# Substitutions in a nanobody against a Campylobacter periplasmic protein

The target was a periplasmic protein from Campylobacter.

Target sequence: MKKFLAFIALSALLLAATQYFEPMQIKFDNRLYSLASSAKPVPNLFTQEYLLPGEKLDSFSYMLSLNTLKFDATPEQAVEQKINDLKELKAKGLKVAYKKGSLANEIYLDITIFSNLNGTPTAEHSIYRYTKQGGNLVLFTIQRRAYKKEGIQRFATNFTIESQDFSKKALATPFPQIISK

Starting nanobody, numbered sequentially rather than by an antibody scheme: QVQLQESGGGLVQAGGSLRLSCAASGRTFEIFVMGWFRQAPGKEREFVAAVKLSTGSTYYADSVKGRFTISRDNAKNTVFLQMNSLKPEDTAVYYCAGASGLFNVLLAHHVSYWGKGTQVTVSS

The predicted pose of the binder on its target:
Amino acid sequence: MKKFLAFIALSALLLAATQYFEPMQIKFDNRLYSLASSAKPVPNLFTQEYLLPGEKLDSFSYMLSLNTLKFDATPEQAVEQKINDLKELKAKGLKVAYKKGSLANEIYLDITIFSNLNGTPTAEHSIYRYTKQGGNLVLFTIQRRAYKKEGIQRFATNFTIESQDFSKKALATPFPQIISK
Amino acid sequence: QVQLQESGGGLVQAGGSLRLSCAASGRTFEIFVMGWFRQAPGKEREFVAAVKLSTGSTYYADSVKGRFTISRDNAKNTVFLQMNSLKPEDTAVYYCAGASGLFNVLLAHHVSYWGKGTQVTVSS
Repeated sequence: MKKFLAFIALSALLLAATQYFEPMQIKFDNRLYSLASSAKPVPNLFTQEYLLPGEKLDSFSYMLSLNTLKFDATPEQAVEQKINDLKELKAKGLKVAYKKGSLANEIYLDITIFSNLNGTPTAEHSIYRYTKQGGNLVLFTIQRRAYKKEGIQRFATNFTIESQDFSKKALATPFPQIISK
Repeated sequence: QVQLQESGGGLVQAGGSLRLSCAASGRTFEIFVMGWFRQAPGKEREFVAAVKLSTGSTYYADSVKGRFTISRDNAKNTVFLQMNSLKPEDTAVYYCAGASGLFNVLLAHHVSYWGKGTQVTVSS
């Protein structure tokens, strides 16, 4: 009883952050990600971002996000819009690779981008998973990043094997159920 | 590789207007979306408005929709923020932001390039 109450109290401290929807935590690759940001940046878009302990929103190695869009848009339309954006980035000279696929009731994109964040060279590998829940378009993202020349070199080492493994784990993760607050 | 320079900040009375400008220089071909964030003392930097440079599509935070208008001049690599019906709660440092994707501009920690900021102060 006391050990459960202590564990619940720790989880309650994590609940002190502003929150638009459940969940507060997501498990990925046997690690627990906790809510780090909850925002409504524009009408009809709610976004929540999740980090491992000790990581920060501007320097993370891994991040999960959930986005709910109260638009009359389908997963197919959202994926095509994202593909058009990726094509535009590629046409402007950014290194972009992507692959589209399907799961039951989902369309996904497997994306690798090399870019700059605040002048820092950055590599990112992301899985974007699109579905509908309760009439809303929902996007679940699973991301890994490397920063600076040294981090990008390590990202590139065994890239094929590490990227296939990451993608498999990201696609095998249960899609979180969003419950509005 | 990309420099963003804001101008047009200042002091204005509530109900007044200001127009901010942001000129991009350097490797401007890397920028897909430009926009504005603001930061009031003691608060997190928050999204204000953005425009997709290729299509002119615009996006606004709830707090500014209907009062602020973002526009672009692609020939000059410049975006503008027309701020009307200003309120004391609009007082902040306004930062120009540039990114290679709309969602990257909507959250501050995903922005690729920042300007140095320009102060806007709205007195009652």

All structures and binding effects described here were computed, not measured.

## V111R

Binder V111, in CDR3, had no stable contact with the target. If it was replaced with arginine, predicted binding went down sharply. The mutant could not be placed reliably on the target, so contacts did not explain the loss, though a long, charged side chain may have been hard to accommodate.

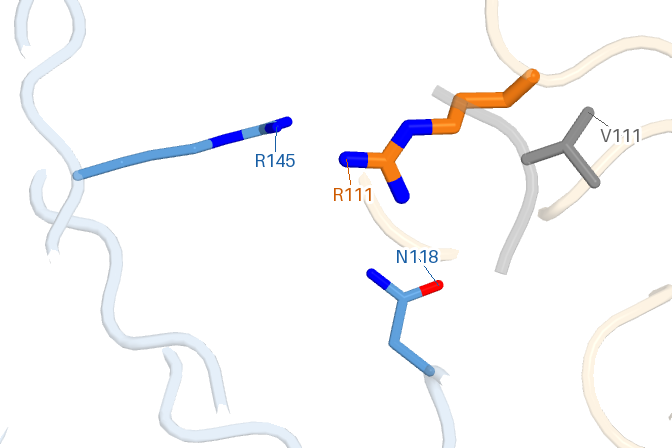
V111R near target N118 and R145, with the old side chain in gray, the new one in orange and target residues in blue. Dashes in these pictures mark polar contacts in a single prediction; the discussion ignores those that don't recur across predictions.

## F29W, H109R and H110Y

In CDR1, F29 only grazed target K92. Both CDR3 histidines hydrogen-bonded to target E49, with H109 also resting against target L57 and D58, and H110 against F60. My read on the prediction: probably a large loss in affinity. No dependable binding mode emerged. Disruption around target E49 was a plausible cause, but the substitutions were not tested separately.

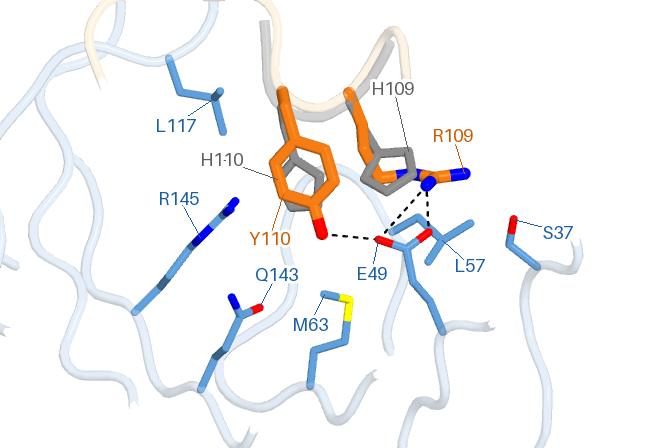
H109R and H110Y among target residues including E49, L57, M63 and R145.

## K52A

K52, in CDR2, formed a salt bridge with D85 on a target helix. Modeling suggested that, upon K52A, the binder lost affinity. Alanine made no lasting contact with the target, which implied that the charge pair had been contributing.

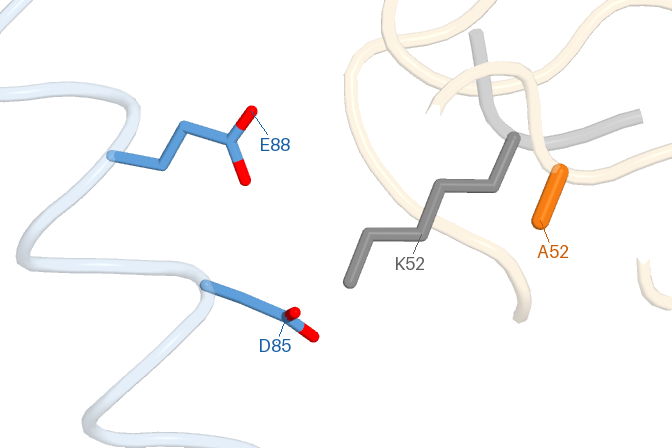
K52A beside target D85 and E88.

## L107D

L107, in CDR3, lay against T47 on a target strand. L107D made predicted binding much weaker. The complex could not be modeled with confidence. Aspartate probably removed a useful nonpolar contact while bringing a negative charge near target E49.

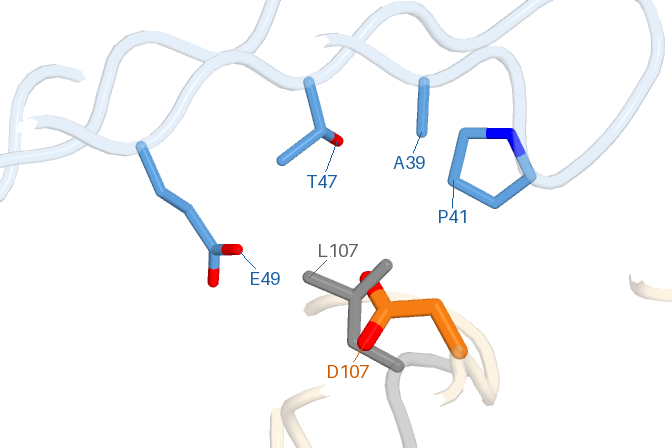
L107D with target A39, P41, T47 and E49.

## F29L, F32D and V111Y

F32, in CDR1, sat against the target helix at D85, E88 and L89, whereas F29 brushed target K92 and V111 had no steady partner. If all three substitutions were applied, computed binding fell steeply. No reliable complex resulted. Repulsion between binder D32 and the acidic helix was a reasonable suspect, although the other changes could have contributed.

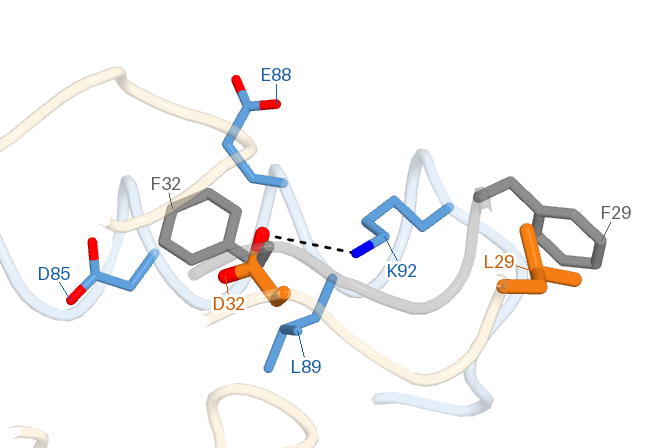
F32D and F29L with target D85, E88, L89 and K92.

## F29W, I31W and L107A

In CDR1, F29 lightly touched target K92 and I31 made a backbone hydrogen bond to it, while L107 of CDR3 covered target T47. My read on this mutant: probably a large drop in predicted affinity. Its position on the target was uncertain. Two tryptophans may have crowded CDR1, or alanine may have been too short to reach target T47.

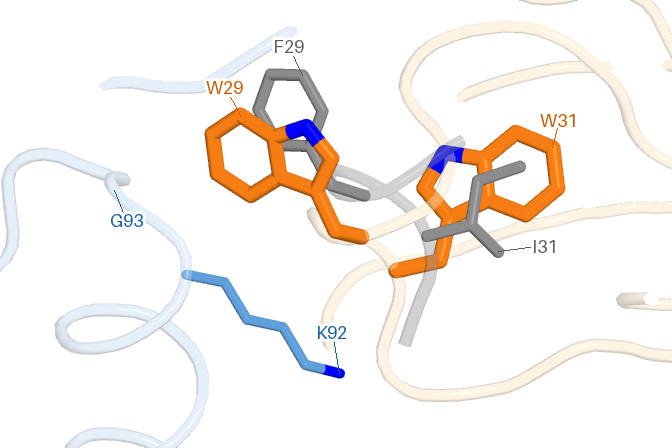
F29W and I31W near target K92 and G93.

## F32L

This substitution exchanged the binder ring lying on target D85, E88 and L89 for a smaller, branched side chain. Modeling suggested that, upon F32L, the binder gained affinity. L32 kept those contacts and added target K92. Nearby, binder F29 settled against target K92 and L94, and binder E30 also reached L94. Leucine seemed to let CDR1 sit closer to the helix while keeping the contact nonpolar. This mutant replaced the starting design as the template.

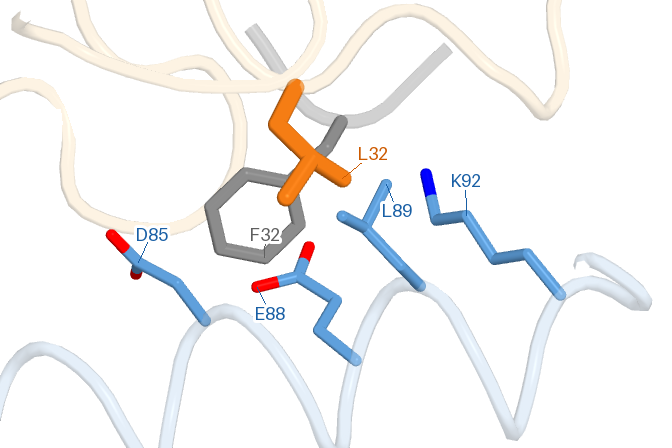
F32L with target D85, E88, L89 and K92.

## L32F, L107R and S112D

In the template, L32 lay along the target helix and L107 on target T47. S112, in CDR3, hydrogen-bonded to the backbone of target N116 and paired its own backbone with target N118 and G119. Together, the substitutions made modeled binding much weaker.

R107 kept target T47 and gained a hydrogen bond to S37 and a salt bridge with E49. However, F32 touched only target E88 and L89, the recently gained contacts of binder F29 and E30 vanished, and D112 retained only the backbone bond to target N118. The new polar contacts apparently could not offset those losses.

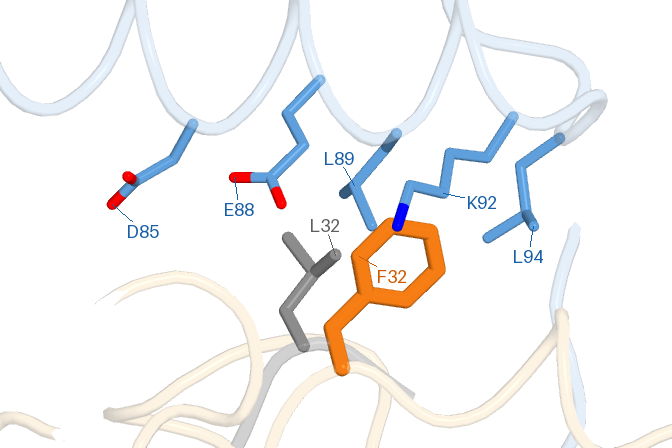
L32F with target D85, E88, L89, K92 and L94.

## S100I

S100, in CDR3, set a small polar side chain against target L89. If isoleucine took its place, predicted binding went up. I100 touched both L89 and S115 of the target, probably filling the space between helix and strand with a surface better suited to the neighboring leucine. The template now carried F32L and S100I.

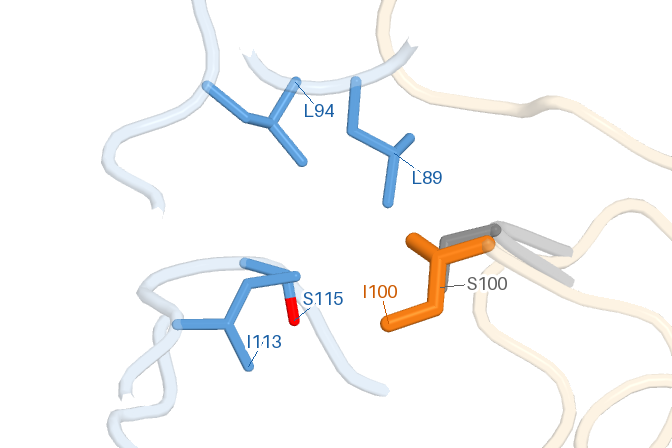
S100I with target L89, L94, I113 and S115.

## I100D, G101D and S112D

Within CDR3, I100 contacted target L89 and S115, G101 had no persistent contact, and S112 bonded to target N116, N118 and G119. My read on the modeled aspartates: probably a large loss in affinity.

D100 lost target S115. D101 formed a salt bridge with target K82 but lay close to the like charge of D85. D112 touched target L117 and kept only its bond to N118. Binder H110 gained packing with target E49 but lost F60 and R145, and binder Y113 lost its bond to target N116. The added charge seemed to unsettle the loop broadly, with no single culprit identifiable.

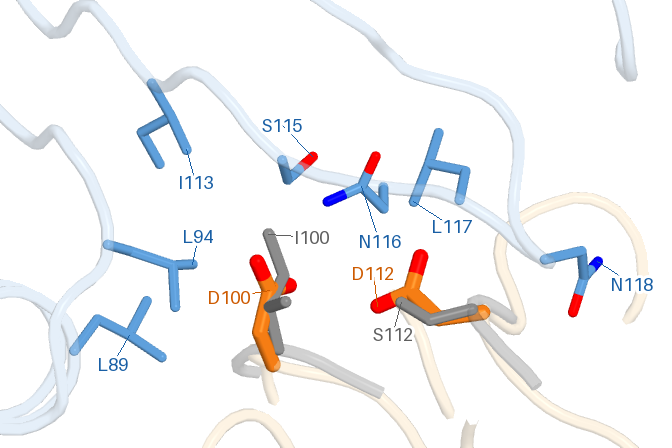
S112D and I100D with target residues including L89, S115, N116 and N118.

## S112N

Asparagine replaced the binder serine that bonded to the backbone of target N116, N118 and G119. Modeling suggested that the binder retained about the same affinity. N112 kept the bonds to target N116 and N118, so the one to G119 appeared dispensable. The template kept serine.

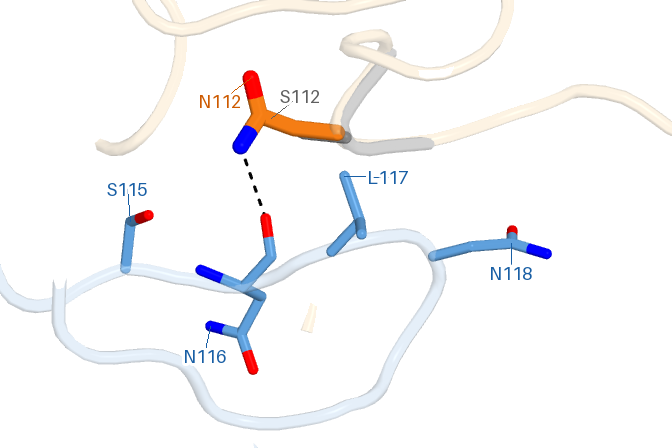
S112N beside target S115, N116, L117 and N118.

## F29S, K52R and F103L

F29 rested on target K92 and L94, K52 paired with target D85, and F103 of CDR3 nestled against target L45, N67, L69 and L139. The combined substitutions made predicted binding stronger.

S29 stayed against target K92 and hydrogen-bonded to its backbone, and R52 preserved the salt bridge. L103 only skimmed target L45 and L139, and binder S54 lost its hydrogen bond to target E88. The new bond or the arginine may have helped, but the contacts did not readily explain a gain alongside so much lost packing. All three substitutions entered the template, with none individually credited.

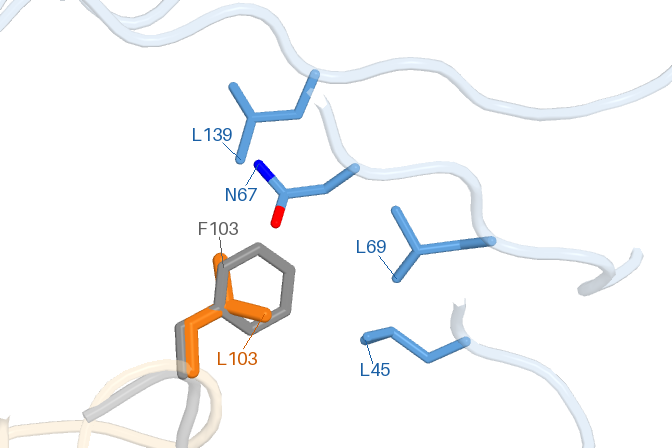
F103L with target L45, N67, L69 and L139.

## I100L, L103M and L107Y

In CDR3, I100 touched target L89 and S115, L103 grazed L45 and L139, and L107 met T47. If these substitutions were applied, computed binding went down.

L100 traded target S115 for L94, M103 lay against target L45 and N67, and Y107 hydrogen-bonded to target T47 and N67. Elsewhere, binder H109 gained target D58, but S29 and E30 lost their hydrogen bonds to target K92 and N116, and H110 left target M63. The local gains may have shifted the binder at the expense of more distant contacts.

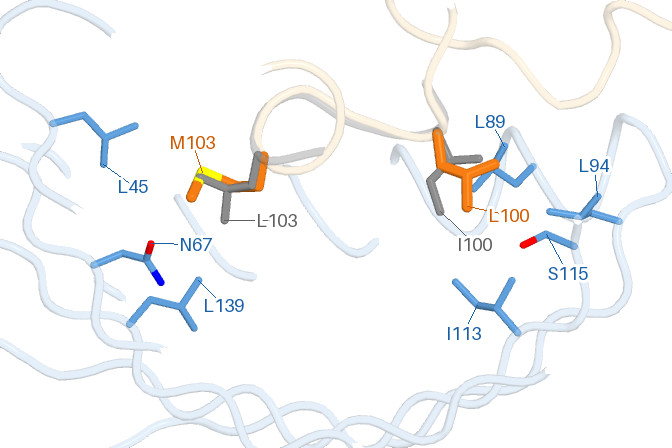
I100L and L103M with target residues including L45, N67, L89, L94 and S115.

## L32H

Binder L32 lay against target D85, E88 and L89. My read on L32H: probably a loss in predicted affinity. Histidine kept those contacts and added a hydrogen bond to target D85, while binder R52 reached target Q81 and binder I100 reached target I113. Contacts alone therefore did not explain the result. Burying a polar ring beside target L89 may have cost more than the hydrogen bond returned.

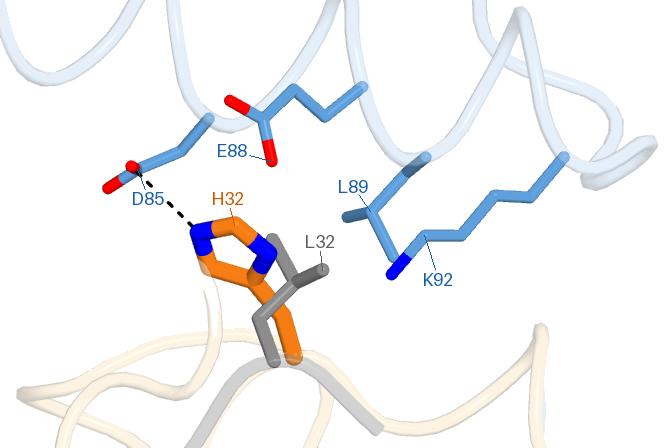
L32H with target D85, E88, L89 and K92.

## S29D

Binder S29 touched target K92 and hydrogen-bonded to its backbone. Modeling suggested that, upon S29D, affinity stayed about level. Aspartate kept the contact but lost the bond. Either that bond mattered little, or a negative charge near the lysine compensated, although no salt bridge appeared. Serine remained in the template.

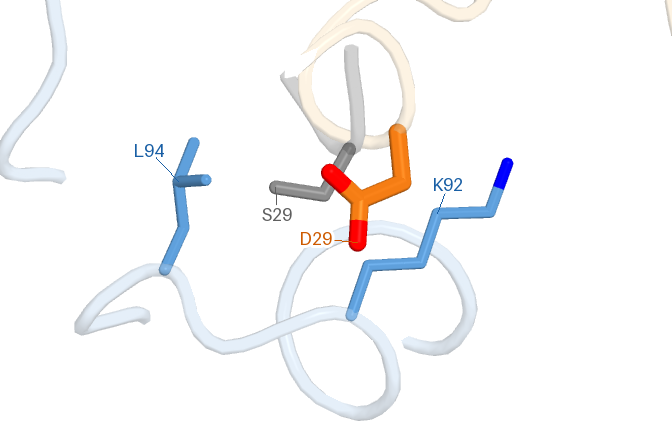
S29D near target K92 and L94.

## S112L

Leucine replaced the polar binder side chain at the point where CDR3 bonded to target N116, N118 and G119. S112L made predicted binding much weaker. L112 leaned on target L117 and held only the backbone bond to N118. Binder V111 lost its own backbone bond to target N118, and binder Y113 came off target G119. Unlike serine or asparagine, leucine has no side-chain hydrogen-bonding group, which probably cost the bond to target N116 and loosened the adjoining stretch.

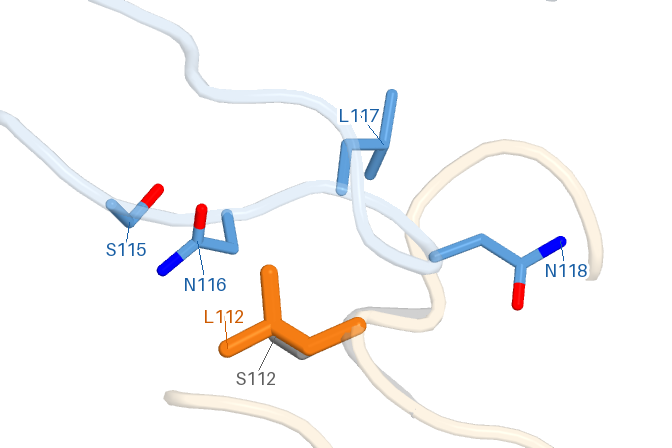
S112L beside target S115, N116, L117 and N118.

## L107Y, S112K and Y113D

L107 met target T47, and S112 bonded to target N116, N118 and G119. Y113, also in CDR3, hydrogen-bonded to target N116 and lay across it and G119. If all three were substituted, modeled binding went down.

Y107 added a hydrogen bond to target T47, but K112 kept only the bond to target N118, which D113 scarcely reached. As in the earlier mutant containing L107Y, binder H109 gained target D58, S29 and E30 lost their hydrogen bonds, and H110 left target M63. That repetition hinted that tyrosine displaced the binder, though L107Y was never tested alone.

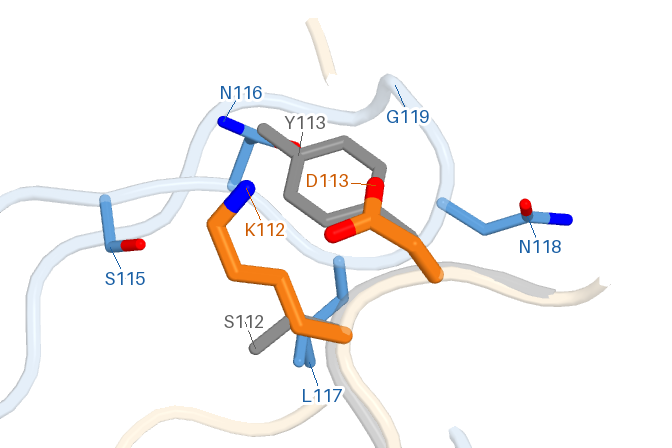
S112K and Y113D with target S115, N116, L117, N118 and G119.

## The final design

The best design carried F29S, F32L, K52R, S100I and F103L. It was predicted to bind far better than the starting nanobody, with a confidently modeled interface.

Final sequence: QVQLQESGGGLVQAGGSLRLSCAASGRTSEILVMGWFRQAPGKEREFVAAVRLSTGSTYYADSVKGRFTISRDNAKNTVFLQMNSLKPEDTAVYYCAGAIGLLNVLLAHHVSYWGKGTQVTVSS

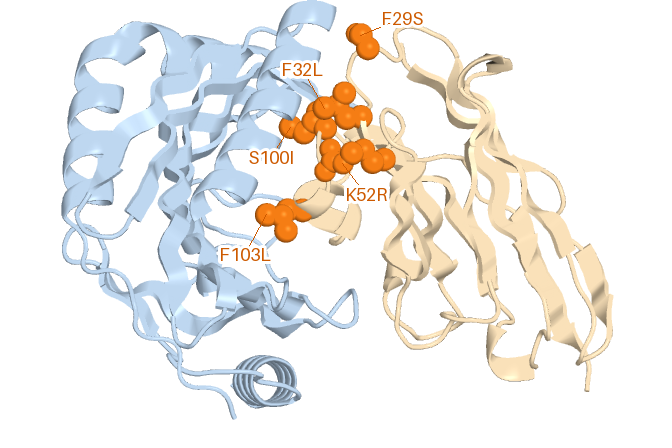
The final complex, with the target in pale blue, the binder in pale orange and side chains that differ from the start as orange spheres.

## What the predictions favored

Along the target helix from D85 to K92, the predictions favored aliphatic side chains around L89, namely leucine at binder position 32 and isoleucine at 100. Phenylalanine and histidine both did less well at 32. A positive residue at binder position 52 suited target D85, while position 29 accepted serine or aspartate. Extensive packing at binder position 103 did not appear essential.

At target N116 to G119, the models favored backbone pairing with binder residues 111 and 112, flanked by binder Y113 and W114. Position 112 did best with a compact hydrogen-bonding side chain, serine or asparagine. The best design also kept L107 on target T47, H109 and H110 bonded to target E49, and framework F47 and D62 against the target loop from K40 to P43, although of these only L107 was probed alone.

The predictions argued against arginine at binder position 111, aspartate at 107, leucine at 112, removal of the charge at 52 and several added acids in CDR3. They also disfavored mutants that gained a hydrogen bond or salt bridge in one place while loosening the fit of CDR1 and CDR3 elsewhere.